# Designing a nanobody against a probable nicotinate-nucleotide adenylyltransferase

The target, a probable nicotinate-nucleotide adenylyltransferase from Actinomycetota: MSSAGGAAIGVLGSAFNPPHLGHLALAQEAAWQLGLEEVILVPTGNAPHKRIAEDPGREVRMEMTELAAADDDRFSVSALEVEREGPSYTYETLEALAEERADRELVFVMGADAAVGLESWRQPERVVELANIAVARRAGVSDAEVAATMRSLGCEGRATMLEMPQFGVSSSTVRERAGQGRPLRYLVPDAVAEMIEERGIYR

The starting nanobody, numbered sequentially along its chain: EVKLVESGGGLVQPGGSLRLSCAASGSIFSDYDMGWYRQTPGKQRDLVADITIVGKTNYGDSVKGRFTISRDNTKNTVYLQMNSLKPEDTAVYYCYGFFELGEPYWGQGTQVTVSS

Co-folded model of the target and the binder:
Amino acid sequence: MSSAGGAAIGVLGSAFNPPHLGHLALAQEAAWQLGLEEVILVPTGNAPHKRIAEDPGREVRMEMTELAAADDDRFSVSALEVEREGPSYTYETLEALAEERADRELVFVMGADAAVGLESWRQPERVVELANIAVARRAGVSDAEVAATMRSLGCEGRATMLEMPQFGVSSSTVRERAGQGRPLRYLVPDAVAEMIEERGIYR
Amino acid sequence: EVKLVESGGGLVQPGGSLRLSCAASGSIFSDYDMGWYRQTPGKQRDLVADITIVGKTNYGDSVKGRFTISRDNTKNTVYLQMNSLKPEDTAVYYCYGFFELGEPYWGQGTQVTVSS
């Protein structure tokens, strides 16, 4: 049974190490451009095949992500991957979210660099079966490269390139600044910055 | 398509040196954290070294002072210089890319064998 009257739901997976304003801007742009009812932020767990640099721990990343989403009713946070033991793949996450959301239409939000590599993922055909694709442009990756990959997966008509400003903020840059004691305001949400500073995360 | 391709592995005597390279094919990686991990049979992959986009490095305890990670973003390549090699360094070495928005990439691995 299709979801009655509901707009699609976005899914944005990341380590969120830490979450930063670039993540939130992307979630907002996806929601606005595609009319999404909600964007679910999905922090990565500690699966053996998904190593995370300078990792403060999955519970800490989950908590920071919850703080990042707290002031925006469009955003929610899923613990699906944080609570998963052993290997963890995006198609499994999308299956679980589809069930949790009564099979509402899903839009998977990803960067262009990841998108051109989608064919190498575990069960990439299942990913594109479960979700439409929204792609954030990245320097060095052309729209044509992304389109070619989407064609090879048979989902070109269900993939959208997002129109958004390029943000120069990355989690790695935030971690470097935190380790130096530099201010994080305007790079991450204020509540996240406060948590990092109070607990000495990334020092 | 995006791939990580390791090279430079091989057989080396204790005390010797090897330099591993990891080339990223495709149009990516200048803005992401990279790492090297190693695995012996029956064990999980262990961190050897990682390097952030700004060049900050981190090393596993057993390799500190002997191994050096570096990157050349113009060639989308990460290097691991391994000096003073010990039999305990014998393993398959994997290149790993940390992506903010998607699944990580692992290379196929290159064997390093340190044997007298």

Every structure and every effect on binding here is a computed prediction, not a measurement.

Round 1. With the starting design as the running best, Thr52 to Lys in CDR2 sharply lowers predicted affinity. The threonine only grazes the target's Glu54, Ser172 and Arg175, yet with lysine no reliable binding arrangement emerges. A long, positive side chain may be unwelcome so near that arginine.

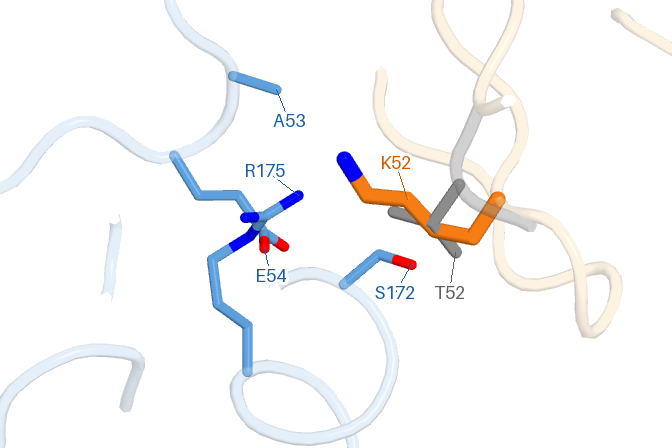
Thr52 to Lys near the target's Glu54, Ser172 and Arg175, with the old side chain gray, the new one orange and target residues blue. Each close-up shows one of several predicted models, with close polar atoms joined by dashes; a bond that most other predictions lack is treated as absent in the text.

Round 2. With Ile53 to Asp in place, also in CDR2, predicted binding is stronger than for the running best. Isoleucine rests against the target's Ser172, whereas aspartate forms a hydrogen bond with it. A polar partner seems to suit this small hydroxyl better, and we carry Asp53 forward.

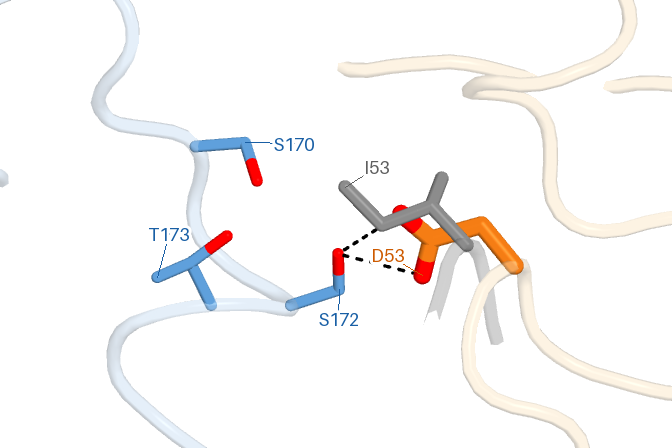
Ile53 to Asp beside the target's Ser170, Ser172 and Thr173.

Round 3. The change is Tyr32 to Phe in CDR1, and the computed verdict is destabilizing for binding. Tyrosine lies against the target's Asp113 and hydrogen-bonds to it, while phenylalanine makes no lasting contact. The missing hydroxyl probably held the ring there, so we keep tyrosine.

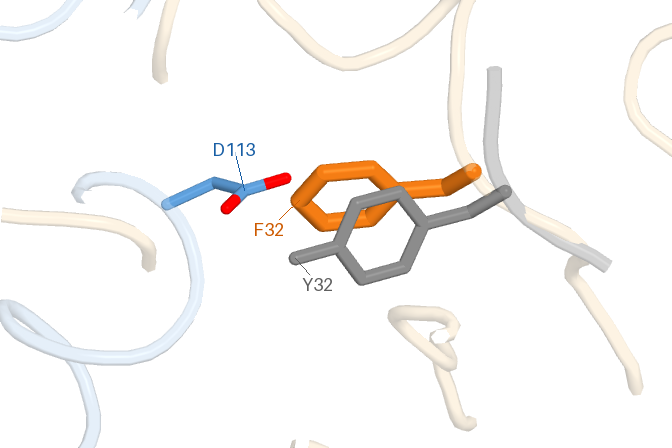
Tyr32 to Phe beside the target's Asp113.

Round 4. In the Thr52 to Gln variant, predicted recognition of the target improves over the running best. Where threonine hardly reaches, glutamine leans on the target's Ala53 and hydrogen-bonds to Glu54 and Arg175. Unlike lysine, a neutral amide can both donate and accept hydrogen bonds, which likely suits a site holding opposite charges. Gln52 stays.

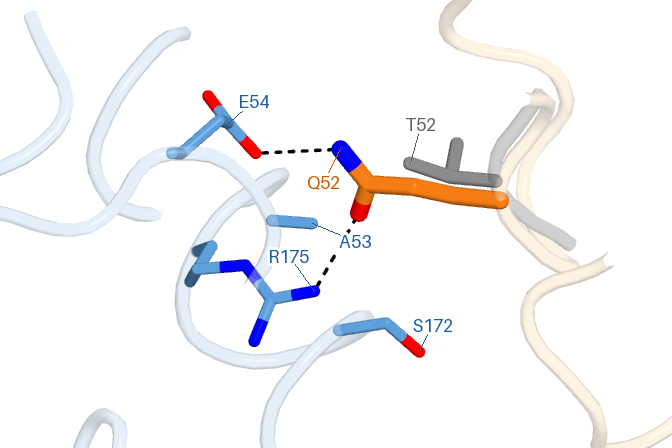
Thr52 to Gln among the target's Ala53, Glu54, Ser172 and Arg175.

Round 5. For Leu101 to Glu in CDR3, the predicted result is a gain in binding over the running best. Leucine nestles against the target's Leu12, Ser14 and Met110. Glutamate keeps the Met110 contact, adds Ala114 and hydrogen-bonds to the backbone of Gly111. That polar anchor may outweigh both the nearby negative charge of the target's Asp113 and a lost salt bridge from the binder's Asp33 to the target's Arg175. We adopt Glu101.

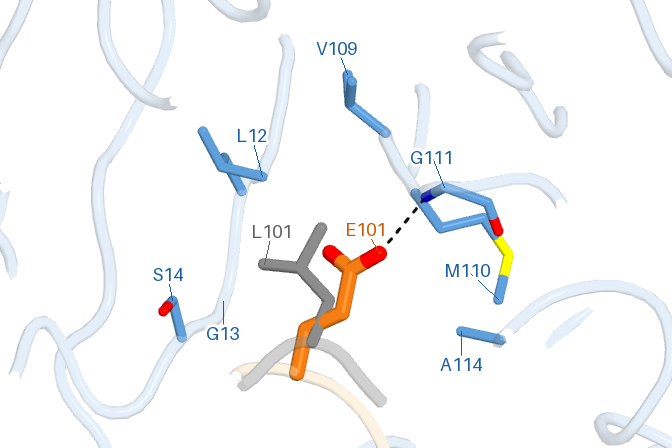
Leu101 to Glu among the target's Leu12, Ser14, Met110, Gly111 and Ala114.

Round 6. Against the running best, Tyr105 to Gly in CDR3 greatly lowers predicted affinity. Tyrosine covers the target's Gly117 and hydrogen-bonds to the backbones of Asp113 and Gly117; glycine holds on to nothing. The binder's Glu100 also loses bonds to the target's Ser14 and His20, suggesting that, in this version of the loop, the ring steadies other contacts. We leave it in place.

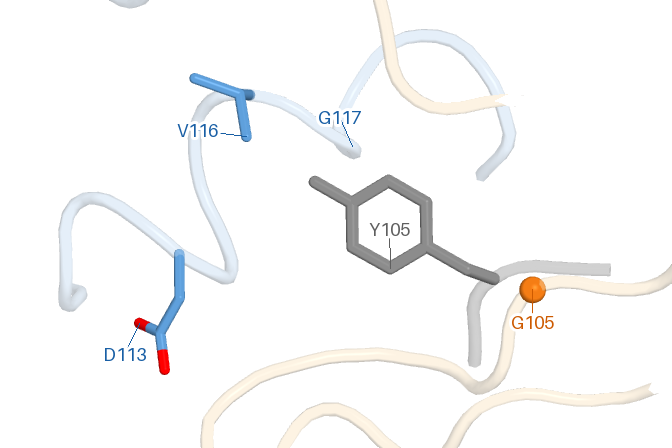
Tyr105 to Gly beside the target's Asp113, Val116 and Gly117.

Round 7. With Phe98 to Tyr in CDR3, modelled binding is weaker than for the running best. The ring still touches the target's Lys50 and now reaches Ala47, but the added hydroxyl finds no bonding partner. Elsewhere the binder's Tyr32 loses its hydrogen bond to the target's Asp113. The local contacts alone don't explain the decline, and we set the mutation aside.

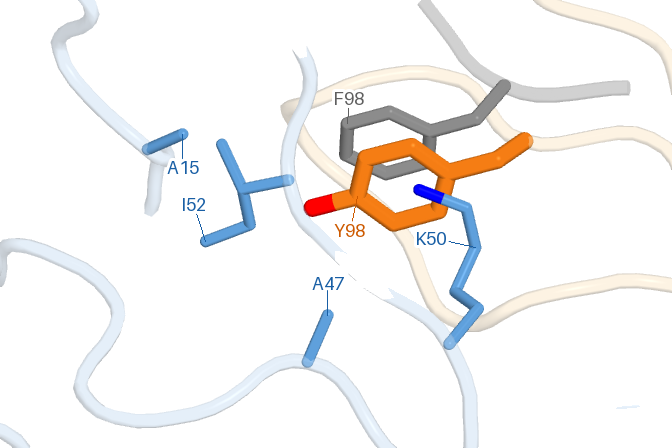
Phe98 to Tyr near the target's Ala47 and Lys50.

Round 8. We combine Asp50 to Leu in CDR2 with Glu100 to Tyr, Glu101 to Asp and Gly102 to Leu in CDR3, and the predicted verdict is strongly destabilizing. No dependable complex is found. In the running best, Asp50 forms a salt bridge with the target's Arg51, and the glutamates bond to target residues including His20, His23 and Gly111. Replacing these polar anchors together may be too much, though we can't single out a cause.

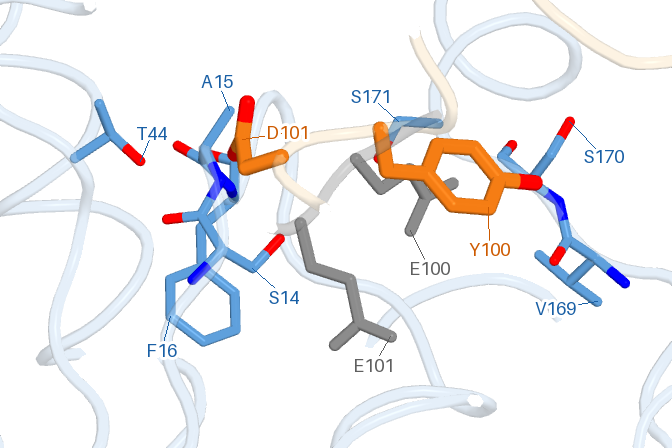
Glu100 to Tyr and Glu101 to Asp, laid onto the earlier design's pose, near the target's Ser14, Ala15, Ser170 and Ser171.

Round 9. In the Asp31 to Asn variant, a CDR1 mutation, predicted recognition is poorer than in the running best. Aspartate has no steady partner, while asparagine hydrogen-bonds to the target's Asp113. But the binder's Tyr32 loses its own bond to that residue, so the new contact may merely displace a useful one. We keep Asp31.

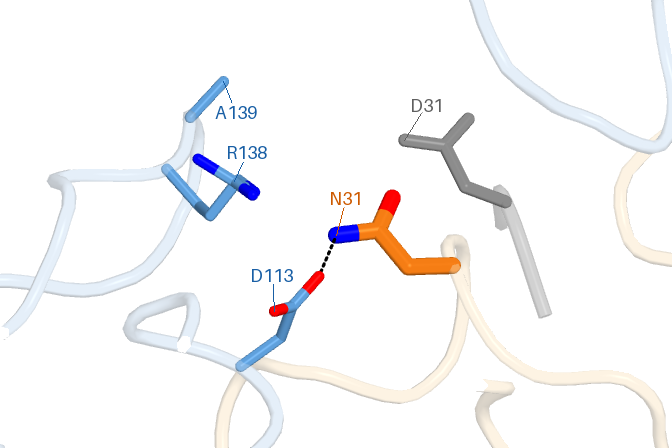
Asp31 to Asn near the target's Asp113, Arg138 and Ala139.

Round 10. For Gln52 to Thr, Phe99 to Val, Glu101 to Leu and Gly102 to Phe together, the predicted result is a large loss of binding relative to the running best. The variant has no convincing placement on the target. It undoes the gains at 52 and 101, removes the ring that meets the target's Ser170, and adds bulk near the target's Trp121. Any of these could contribute, and we keep none.

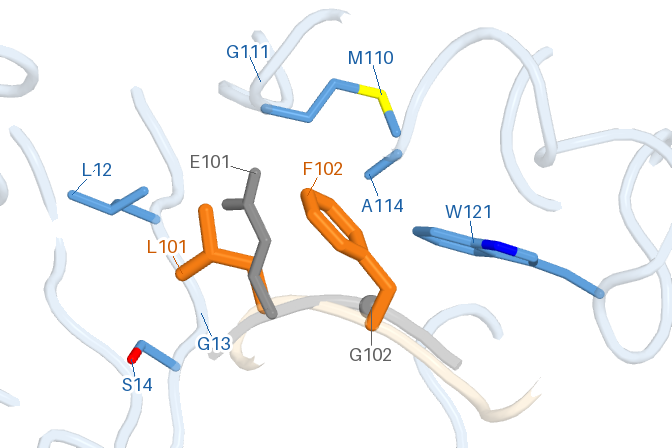
Glu101 to Leu and Gly102 to Phe near the target's Met110, Gly111, Ala114 and Trp121.

Round 11. With the running best as our baseline, Glu100 to Ala lowers predicted affinity steeply. This CDR3 glutamate hydrogen-bonds to the target's His20, His23 and the backbone of Ser171, while its own backbone engages Ser14 and Ala15. Alanine retains only the backbone link to Ala15. The carboxylate appears to anchor the loop in this polar pocket, so it stays.

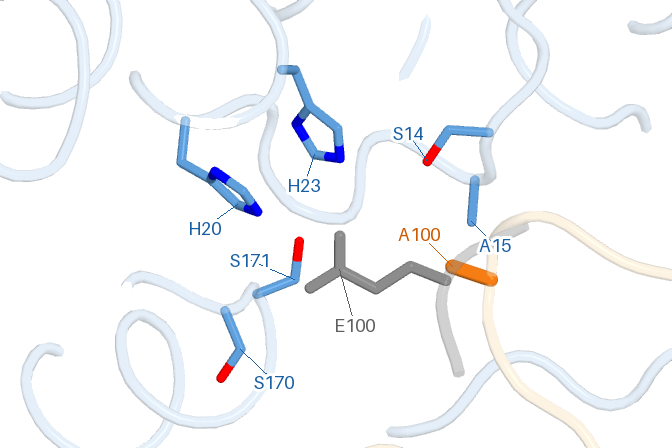
Glu100 to Ala among the target's Ser14, Ala15, His20, His23 and Ser171.

Round 12. With Asn58 to Asp in CDR2, predicted binding is about the same as for the running best. Asparagine touches the target's Arg51, and aspartate turns that contact into a salt bridge. However, the binder's Asp50 loses its bridge to the same arginine. We seem to have simply swapped partners, and we keep Asn58.

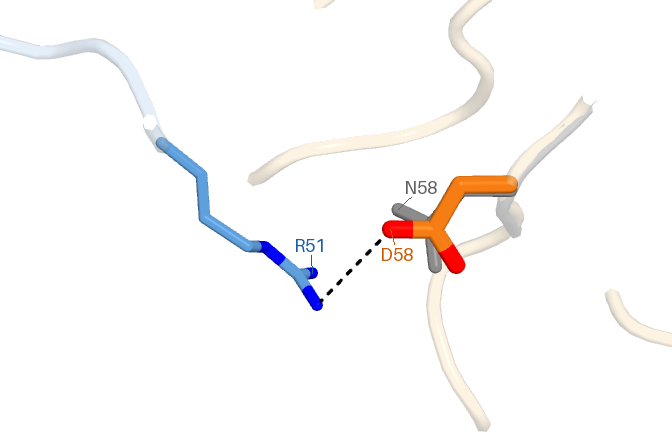
Asn58 to Asp beside the target's Arg51.

Round 13. The changes are Asp31 to Tyr, Lys56 to Arg, Glu103 to Val and Tyr105 to Trp, and the computed verdict is strongly destabilizing for binding. The nanobody shifts on the target. Tyr31 gains a hold on the target's Ala139, and Arg56 in CDR2 preserves the salt bridge to the target's Glu54. In CDR3, though, Val103 gives up the target's Trp121 and Arg122, and Trp105 only brushes the target's Ser120. Those losses may dominate, but the mutations aren't tested separately. We discard the set.

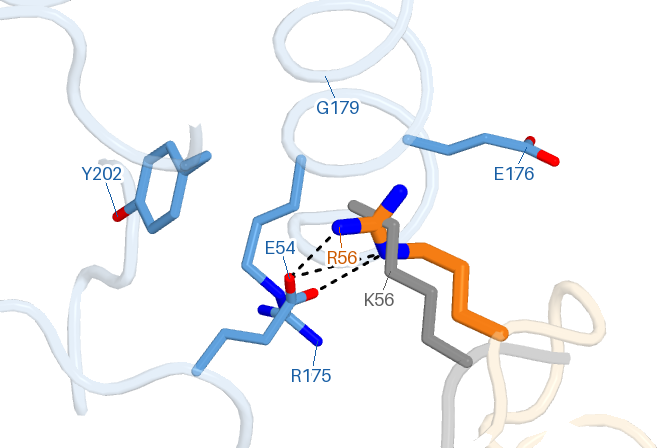
Lys56 to Arg near the target's Glu54, Arg175 and Glu176.

Round 14. In the variant with Asp31 to Val, Val54 to Met, Gly102 to Leu and Glu103 to Tyr, predicted recognition is far poorer than in the running best. Position 31 still has no partner, and 54 still meets the target's Glu176. The backbone of Leu102 bonds to the target's Lys50, while Tyr103 keeps the target's Trp121 and trades Arg122 for Thr90. Elsewhere, the binder's Ile28 and Tyr32 lose contacts with the target's Asp113. No single cause stands out, and we carry nothing forward.

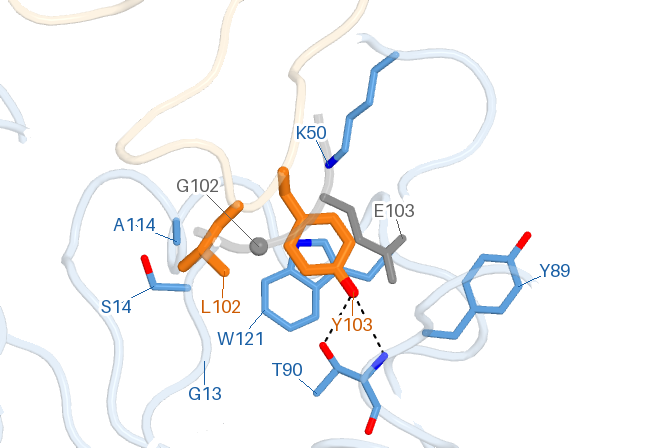
Glu103 to Tyr and Gly102 to Leu near the target's Lys50, Thr90 and Trp121.

Round 15. For Glu101 to Asp alone, the predicted result is a large loss of binding relative to the running best. Aspartate has the same charge but is a carbon shorter, and it loses the bond to the target's Gly111 and the snug contact with Met110 and Ala114. Leucine is tolerated here, so the likely problem is a charge entering the pocket without reaching a partner. Glu101 remains.

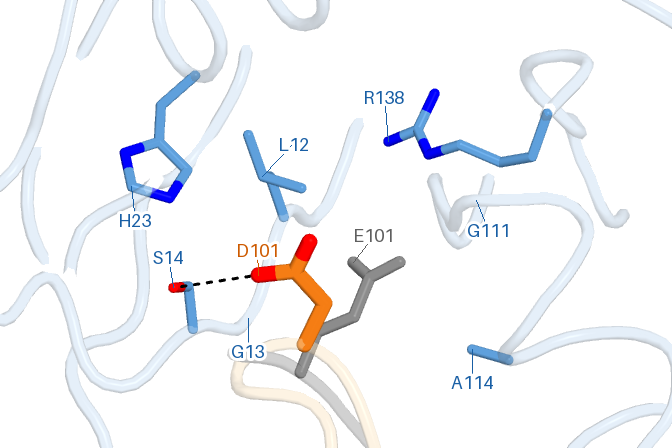
Glu101 to Asp near the target's Gly13, Ser14, Gly111, Ala114 and Arg138.

Round 16. Compared with the running best, Ile28 to Asp in CDR1 lowers predicted affinity. Isoleucine sits against the target's Asp113 and Gly140, whereas aspartate only skims Gly140. We probably lose useful nonpolar surface while bringing a negative charge toward an acidic residue, so we pass on it.

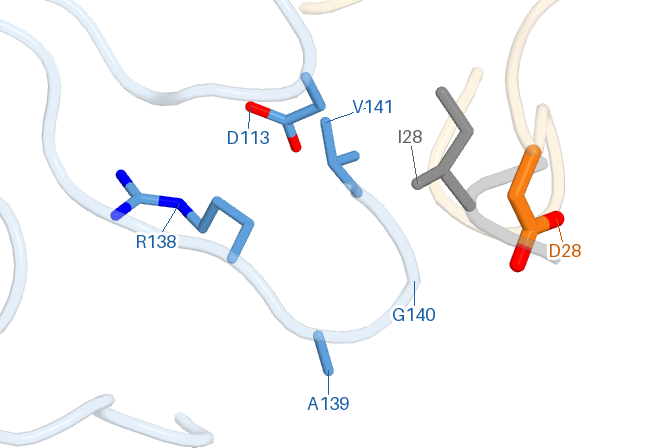
Ile28 to Asp near the target's Asp113, Gly140 and Val141.

Round 17. With Phe99 to Trp in CDR3, modelled binding is much weaker than for the running best. Phenylalanine touches the target's Ser170; tryptophan instead lies against Asp113 and hydrogen-bonds to it. Meanwhile the binder's Tyr32 and Glu100 lose bonds to the target's Asp113 and Ser14, respectively. The larger ring may crowd its neighbours, and we leave it out.

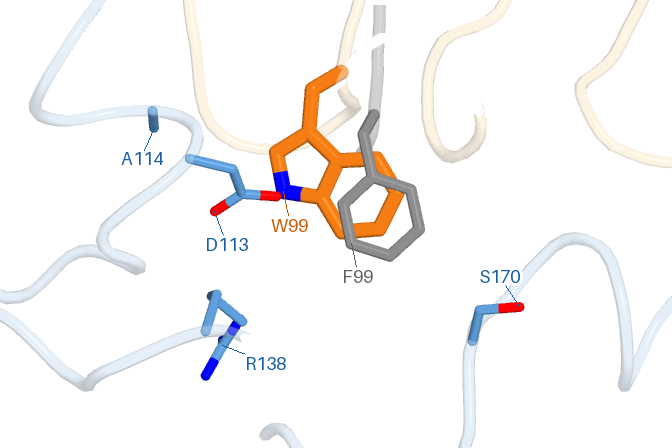
Phe99 to Trp near the target's Asp113, Ala114 and Ser170.

Round 18. We combine Ile28 to Met, Phe98 to Tyr, Phe99 to His and Tyr105 to Gly, and the predicted verdict is stabilizing for binding. The nanobody settles differently. Met28 moves from the target's Asp113 and Gly140 to Val116, and Tyr98 from the target's Lys50 to His49. His99 leaves the target's Ser170 to bond with Asp113 and rest on Ala114, while Gly105 gives up the tyrosine's contacts. Tyr98 and Gly105 each hurt alone, so their effects seem to depend on their neighbours and the new position. We can't credit any one mutation, and we keep all four.

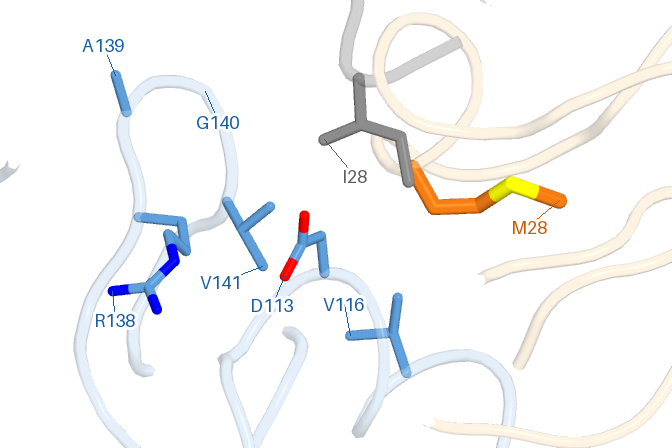
Ile28 to Met near the target's Asp113, Val116 and Gly140.

That combination is the best design overall, with a confidently modelled interface and predicted binding far better than at the start. It carries Met28, Gln52, Asp53, Tyr98, His99, Glu101 and Gly105.

The final sequence: EVKLVESGGGLVQPGGSLRLSCAASGSMFSDYDMGWYRQTPGKQRDLVADIQDVGKTNYGDSVKGRFTISRDNTKNTVYLQMNSLKPEDTAVYYCYGYHEEGEPGWGQGTQVTVSS

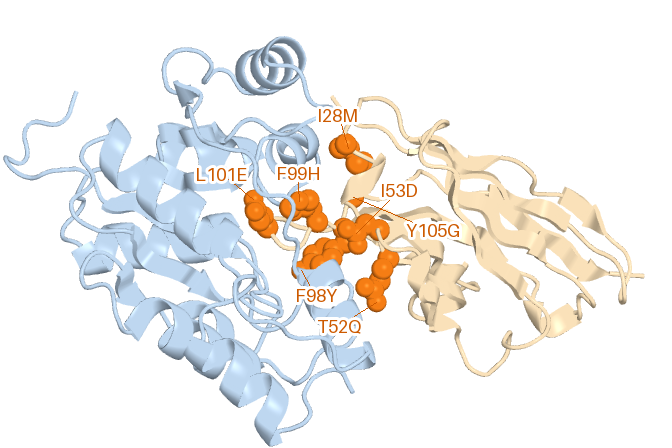
The whole final complex, with the target pale blue, the binder pale orange and side chains that differ from the start as orange spheres.

So what does this target want? The predictions favor glutamates at binder positions 100 and 101, the first bonding around the target's Ser14, His23 and Ser171, the second reaching the backbone of Gly111. In CDR2 they favor a neutral amide at 52 between the target's Glu54 and Arg175, and aspartate at 53 for the target's Ser172. The binder's Asp50 and Lys56 supply salt bridges to the target's Arg51 and Glu54, and another acid at 58 adds no predicted benefit.

Around the target's Asp113 and Val116, the predictions favor tyrosine at binder position 32 and a nonpolar side chain at 28. His99, Tyr98 and Gly105 are supported only as a set with Met28; otherwise, keep Phe98, Phe99 and Tyr105. Keeping Gly102 and Glu103 is prudent, though they are only ever changed in groups.

The predictions argue against Lys52, Ala100, Asp101, Trp99, Asp28, Asn31 and Phe32 in the binder. They also warn us to check what each new hydrogen bond or salt bridge displaces before treating it as a gain.